# Covering a Strand and a Helix on a DUF4442 Protein

Let us begin with the surface itself. The target was a DUF4442 domain-containing protein from Nitrospirota, and the binder, a small protein of 71 residues, covered a patch of it made from one exposed strand, a neighboring helix and some nearby loops. Nobody has measured binding here: the structures and the outcomes alike were computed, so every verdict below is a prediction.

Target sequence: MKLPFNKILLIKPSDLPDTILMLEDSVRYQNHLGTVHASAQYALAEASSGEILERNFGDWNGAYFPVVRRVEVKYKNPAKGRLFSTGFIDADKAEKAKKELSEKGRTLVDVIVKIVDKGKNITLECSFTWFIAKAKK

Starting binder sequence: RFVWFELKVIIDIDPPPESDGGRYRVTVTIEDSDGNTVTVTADFDGPNVTPGTLSLLLLLALLKFEERFFR

Here is the predicted structure of the unmutated complex.
Amino acid sequence: MKLPFNKILLIKPSDLPDTILMLEDSVRYQNHLGTVHASAQYALAEASSGEILERNFGDWNGAYFPVVRRVEVKYKNPAKGRLFSTGFIDADKAEKAKKELSEKGRTLVDVIVKIVDKGKNITLECSFTWFIAKAKK
Amino acid sequence: RFVWFELKVIIDIDPPPESDGGRYRVTVTIEDSDGNTVTVTADFDGPNVTPGTLSLLLLLALLKFEERFFR
Repeated sequence: MKLPFNKILLIKPSDLPDTILMLEDSVRYQNHLGTVHASAQYALAEASSGEILERNFGDWNGAYFPVVRRVEVKYKNPAKGRLFSTGFIDADKAEKAKKELSEKGRTLVDVIVKIVDKGKNITLECSFTWFIAKAKK
Repeated sequence: RFVWFELKVIIDIDPPPESDGGRYRVTVTIEDSDGNTVTVTADFDGPNVTPGTLSLLLLLALLKFEERFFR
């Protein structure tokens, strides 16, 4: 999930332990209050959701077609400075989704993402519902 | 006095697009703690949801929300 759009927004692999991706601190992302714009935070979360999905389901080499079906986003605390993503798929639900995908050719799976600042304050909580199906042809 | 960090956003893609294309609708709804809402809907006919499509639609919805309630 290292898309050209993410590079334009300066989304990078994180160097902070137990985090996934990082959004660099830049005035380009700041709103009129000096905090990171809500759309930049979302972009970090979306990229992180894709990374988490790939880590749990692996490289499908075109055999499967994952798409976002629904996202629920809650902006929590003001976001300042560098931001870092964390997240996961519930292990039992990931196992069930893999079995369902293998047996029925399609599944839904939720990816949970949280965005934190350097002090570990949560700025954004997301739930991404991914639809995964066998690719046609 | 804008409070961006208390927003709730729902993004829905219906139906999920096929790997070889098809029609789908993306709906972005933003609601603040005061009950102010904005909804942006866009229809697509293409092979896949493109990278960044949801981020761009969310940006549009956020700008519309700001213009309507905070200008």

The target strand ran through V67, V68, R69, R70, V71, E72, V73, K74 and Y75, mixing greasy and charged side chains. Beside it lay the target helix with A38, S39, Y42 and E46. At the far end sat F65, F131 and the positively charged K136.

The binder answered with two main elements. Its first strand lay antiparallel to the target strand, with L7, V9, I11 and I13 pairing through the backbone with Y75, V73, V71 and R69. Its helix set L54, S55, L58, L59 and L62 against the target helix. A proline-rich loop, P15 to P17, followed the strand, and E18 and D20 reached K136 beyond it.

Each variant below carried one mutation on the template, meaning the best design so far. It replaced the template only if it was predicted to be better.

## The paired strand and the helix beside it

The first variant changed V to I at position 9, in the middle of the binder's strand. V9 paired through its backbone with the target's V73 and packed against V73 and Y75. The mutation came out behind in the prediction, and the template stayed. I9 kept every one of those contacts, so they don't explain the loss; the extra bulk may have been unwelcome.

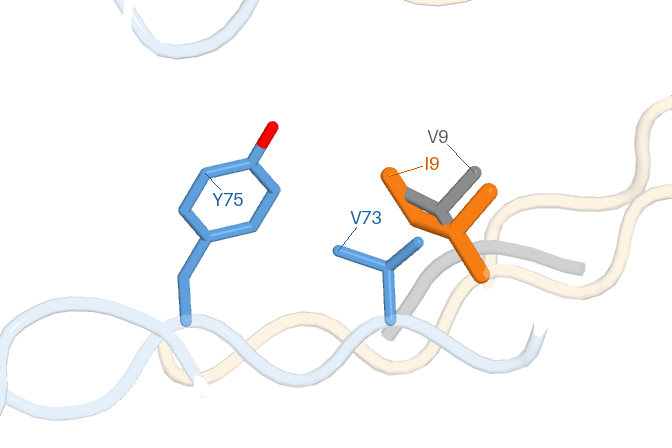
V to I at position 9, with the old side chain in gray, the new one in orange and the target's V73 and Y75 in blue. Here and below, any dashes link polar atoms that lie close in one sampled model; a bond that most other predictions lack is treated as absent in the text.

Next came L to Y at position 59, on the binder's helix, where L59 rested on the target's S39. The variant scored about level with the template, which was kept. Y59 still touched S39 and added H37, while the binder's W4 settled on A38. The larger aromatic ring apparently fit, but its extra contacts brought no predicted gain.

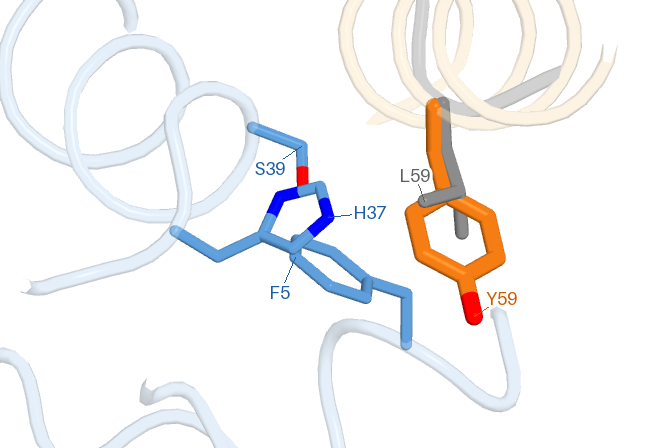
L to Y at position 59, near the target's F5, H37 and S39.

At position 11 the mutation was I to Q. I11 sat at the center of the strand, pairing with V71 through the backbone and packing on Y42 and V71. The change was predicted to weaken binding, so the template was unchanged. The binder was modelled in a different pose, with Q11 making no lasting contact with the target. A likely reason is that a polar side chain was a poor match for this greasy spot.

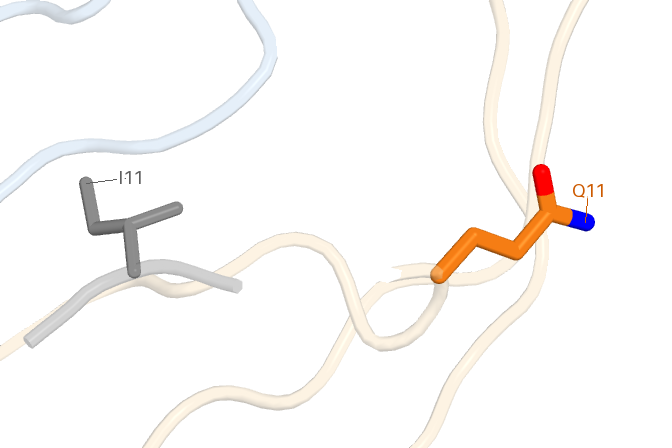
I to Q at position 11, with the old binder laid onto the new pose and no target residue close enough to be drawn.

Position 54, early in the binder's helix, went from L to F. L54 filled the space between the target's Y42 and V68. This variant scored below the template, which carried on. F54 held both contacts and added E46, and L59 gained a backbone hydrogen bond to S39, but S55 lost its packing on Y42. The larger ring may have crowded its neighbors.

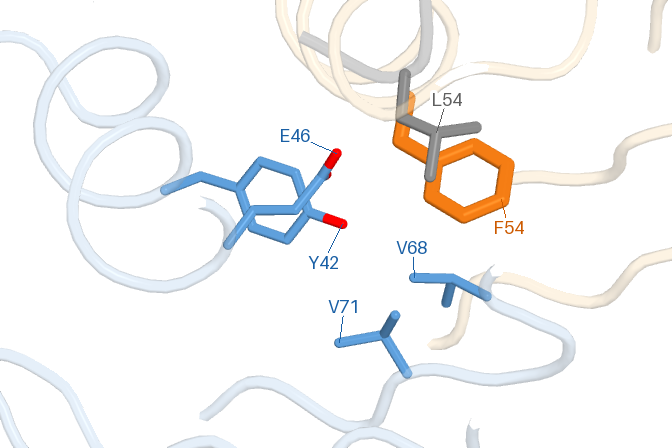
L to F at position 54, near the target's Y42, E46, V68 and V71.

## The chain end, the proline loop and the helix face

R to N at position 71 altered the last residue of the binder, which had no lasting contact with the target. The variant came out ahead in the prediction and became the template. N71 made no lasting contact either. W4 now packed on A38, but the same contact had appeared with Y59 without any gain, so the contacts leave this improvement unexplained.

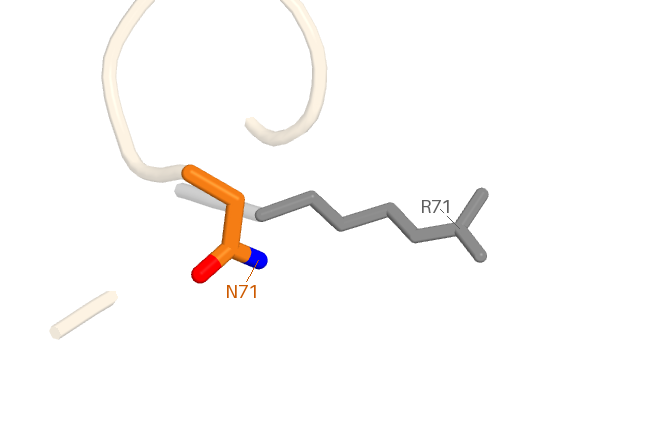
R to N at position 71, with no target residue close enough to be drawn.

With N71 in place, P to L was tried at position 17, in the loop after the strand. P17 packed on the target's V67. The mutation was computed to be strongly unfavorable, and the template stood. L17 lost V67 and only grazed F131. Nearby, D12 and D14 lost their salt bridges with R69, and I13 lost a backbone hydrogen bond to R69. Leucine is greasy too, so perhaps proline's compact, stiff shape mattered here.

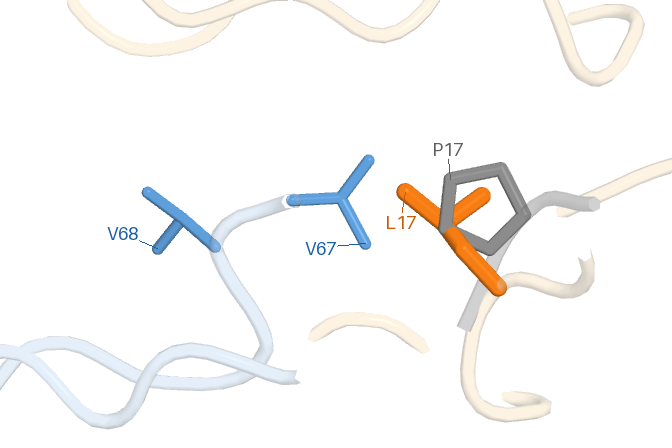
P to L at position 17, near the target's V67 and V68.

On the helix, L to R at position 58 replaced a side chain that packed on the target's Y42. A large predicted loss followed, leaving the template as it was. R58 formed a salt bridge with E46 and packed on V68, but the whole binder was modelled in a different pose. The new charge pairing probably did not repay the loss of a greasy side chain at this spot.

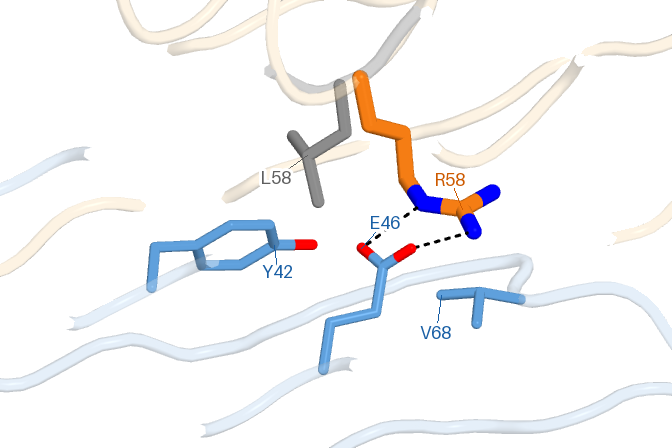
L to R at position 58, with the old binder laid onto the new pose, near the target's Y42, E46 and V68.

## Where the strand begins

E to Q at position 6 removed a negative charge just before the strand. E6 paired with the target's Y75 through the backbone. The prediction hardly moved, and the template was retained. Q6 made only slight contact with Y75 and K76. Neither the charge nor that pairing seems to have counted for much.

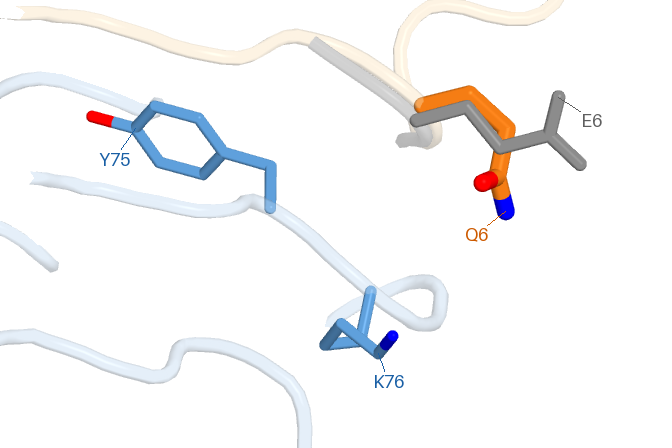
E to Q at position 6, near the target's Y75 and K76.

At position 8 the mutation was K to T. K8 made only light contact with the target's V73. The variant was predicted to bind less well, so it was not carried forward. T8 touched V73 and K74 just as lightly, but contacts were lost farther along: D14 with R69, P16 with F131 and S19 with F65. Why a change here should reach that far is not clear from the contacts.

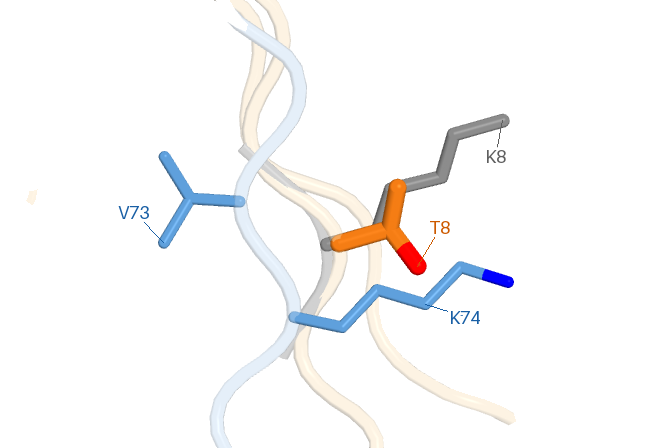
K to T at position 8, near the target's V73 and K74.

L to R at position 7 kept to the same stretch. L7 paired with Y75 through the backbone. Again the variant fell behind in the prediction, and the template held. R7 preserved the pairing, and P51 gained packing on the target's L3. Since the pairing survived, the cost may have come from putting a long charged side chain where a greasy one had been.

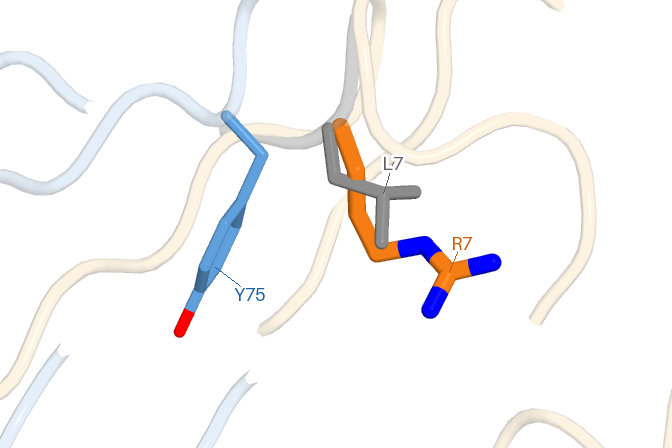
L to R at position 7, near the target's Y75.

Position 5 was tried twice in a row, first as F to Y. F5 lay against the target's K76, N77 and P78. The variant was computed to be neither better nor worse in any clear way, and the template remained. Y5 gave up those three residues for a light touch on Y75. The lost packing appears to have been worth little.

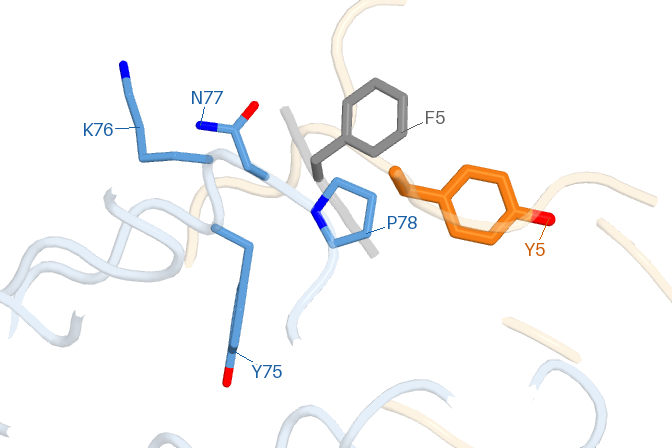
F to Y at position 5, near the target's Y75, K76, N77 and P78.

The second was F to D, a far bigger change in character, starting from the same packing on K76, N77 and P78. It too scored level with the template, which stayed put. D5 only brushed Y75 and K76. Aromatic or acidic, the side chain here seemed to matter little.

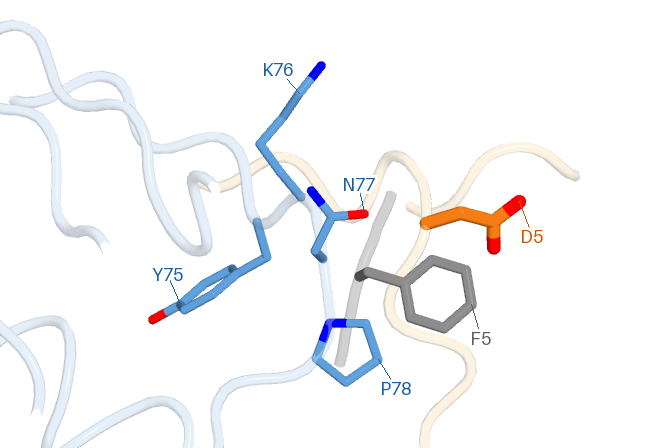
F to D at position 5, near the target's Y75, K76, N77 and P78.

## The proline loop, the helix and the turn before it

Position 17 returned with P to M, again replacing the proline that packed on V67. A severe loss was predicted, and the template did not change. M17 slipped off V67 and made only faint contact with R69 and F131. D12 lost its salt bridge with R70, I13 its packing on V68 and F5 its packing on N77. As with leucine, a flexible greasy chain did not stand in for proline.

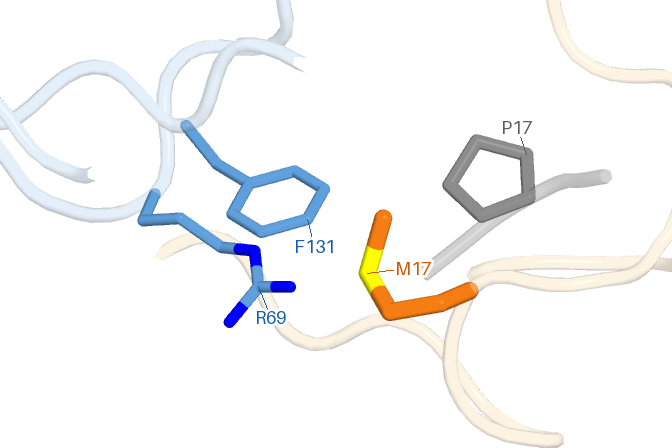
P to M at position 17, with the old binder laid onto the new pose, near the target's R69 and F131.

Position 54 came back as L to K, where L54 still packed on Y42 and V68. The variant was predicted to weaken binding and was set aside. K54 kept both contacts and formed a salt bridge with E46, and P51 packed on L3 and E46, but I10 lost its packing on E72. Phenylalanine and lysine are both larger than leucine, so size may be part of the answer.

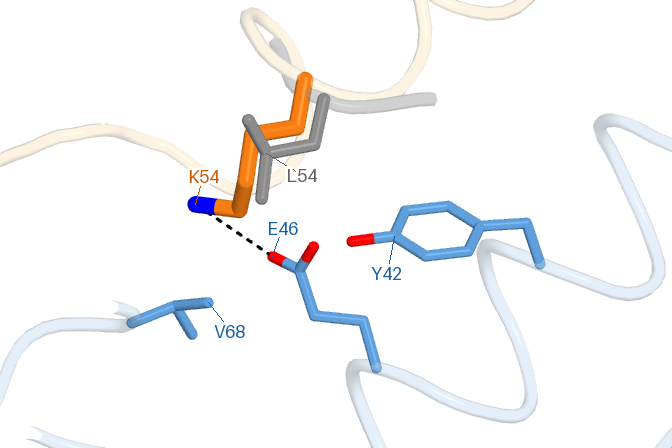
L to K at position 54, near the target's Y42, E46 and V68.

In the turn before the helix, P to Q was tried at position 51. P51 made only passing contact with the target's E46. This mutation was predicted to strengthen binding, and Q51 joined N71 in the template. Q51 formed a hydrogen bond to the target's N6, a contact that proline's side chain could not make. That may account for the gain.

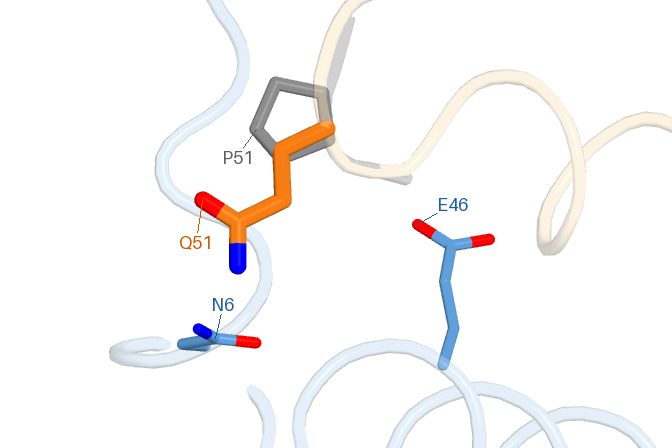
P to Q at position 51, near the target's N6 and E46.

On this updated template, L to R at position 58 was tested again, with L58 still packed on Y42. It again scored far below, and the template was kept. R58 formed the salt bridge with E46, packed on V68 and added a hydrogen bond to the backbone of V68, but the pose shifted once more. Even with more polar contacts, arginine looked like a poor exchange for leucine.

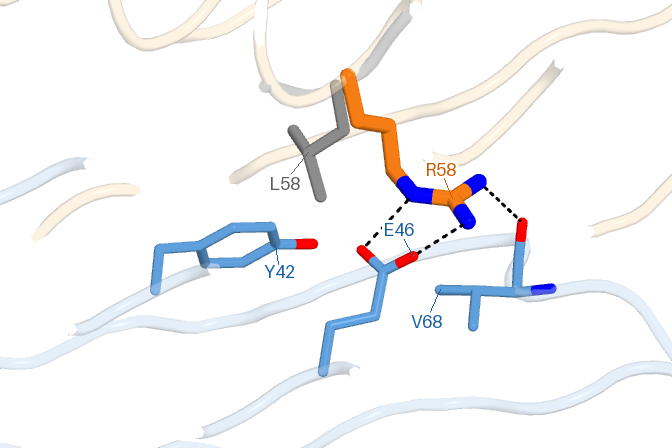
L to R at position 58 on the updated template, with the old binder laid onto the new pose, near the target's Y42, E46 and V68.

## The strand once more

I to V at position 13 trimmed a side chain near the end of the strand. I13 packed on V68 and R69 and bonded with R69 through the backbone. The variant scored above the template and took its place. V13 kept all of those contacts, while D20 gained a salt bridge with K136 and P47 packed on F65. The smaller side chain may have let the neighboring loops settle closer.

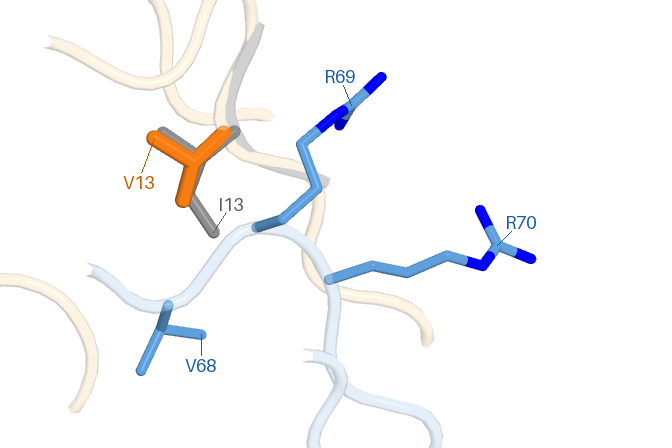
I to V at position 13, near the target's V68, R69 and R70.

K to R at position 8 then revisited the lysine that lightly touched V73. No real change was predicted, and the template stayed. R8 made light contact with V73 and K74. Arginine keeps the length and positive charge that threonine lacked, which may be why it was tolerated.

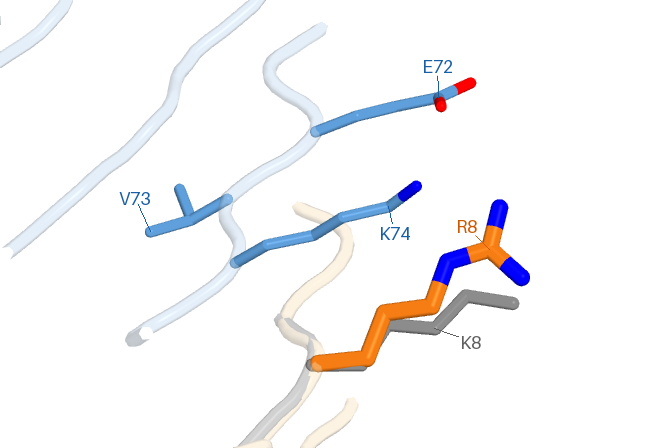
K to R at position 8, near the target's E72, V73 and K74.

Finally, D to P at position 14 replaced a residue that held a salt bridge with the target's R69. The mutation was computed to be highly unfavorable, so it was dropped. P14 barely met R69, although P15 now packed there. D12 lost its salt bridge with R69, and V13 lost its packing on V68 and its backbone hydrogen bond to R69. Losing a negative charge beside an arginine is a likely part of the cause.

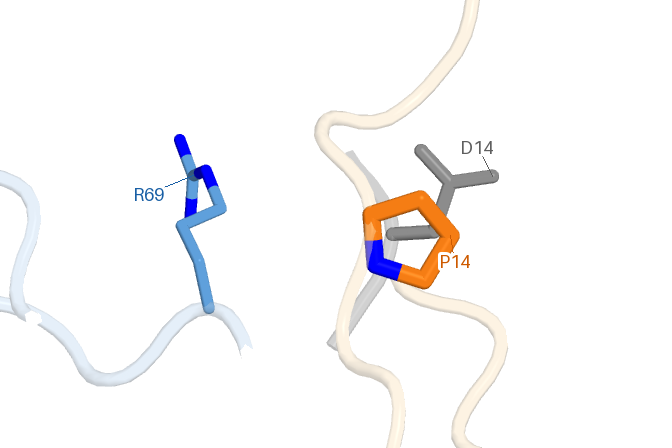
D to P at position 14, near the target's R69.

The best design overall was therefore the I to V variant at position 13, which also carried Q51 and N71. It was predicted to bind far better than the starting design.

Final binder sequence: RFVWFELKVIIDVDPPPESDGGRYRVTVTIEDSDGNTVTVTADFDGPNVTQGTLSLLLLLALLKFEERFFN

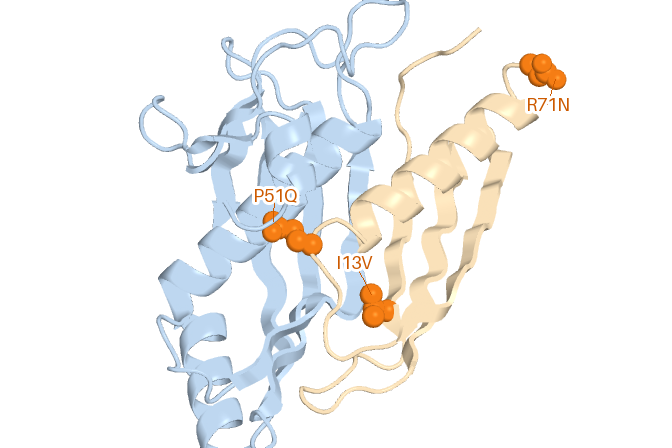
The whole final complex, with the target in pale blue, the binder in pale orange and the side chains that differ from the start as orange spheres.

## What this target wants from a binder

The predictions favor a greasy binder strand laid along the target's R69 to Y75. Positions 7, 9, 11 and 13 carried that pairing. Arginine at 7 and glutamine at 11 both scored worse, and valine was preferred to isoleucine at both 9 and 13. Bulk is therefore best added here with caution.

Around the arginines, the predictions favor negative charge. D14 faced R69, and replacing it with proline was very costly. D12 reached R69 and R70 in the final model, while E18 and D20 reached K136; none of these three was itself mutated, so their value is inferred from contacts alone.

At position 17 proline is worth keeping against V67, since both leucine and methionine fared far worse. On the helix, leucine is favored at 54 and 58, facing Y42. New salt bridges with E46 did not rescue lysine at 54 or arginine at 58. Position 59 was more forgiving, accepting tyrosine without a clear change.

The edges offered more freedom. Position 5 accepted tyrosine or aspartate and position 6 accepted glutamine, all with little predicted effect. Position 8 accepted arginine but not threonine. Glutamine at 51 was favored, though its bond to N6 was not among the lasting contacts of the final model, so that explanation stays tentative. Asparagine at 71 was favored too, for reasons the contacts do not show.

The broad lesson is to match greasy with greasy along the strand and helix, keep acids near the arginines, and be wary of buying a new contact at the expense of a side chain that already fits.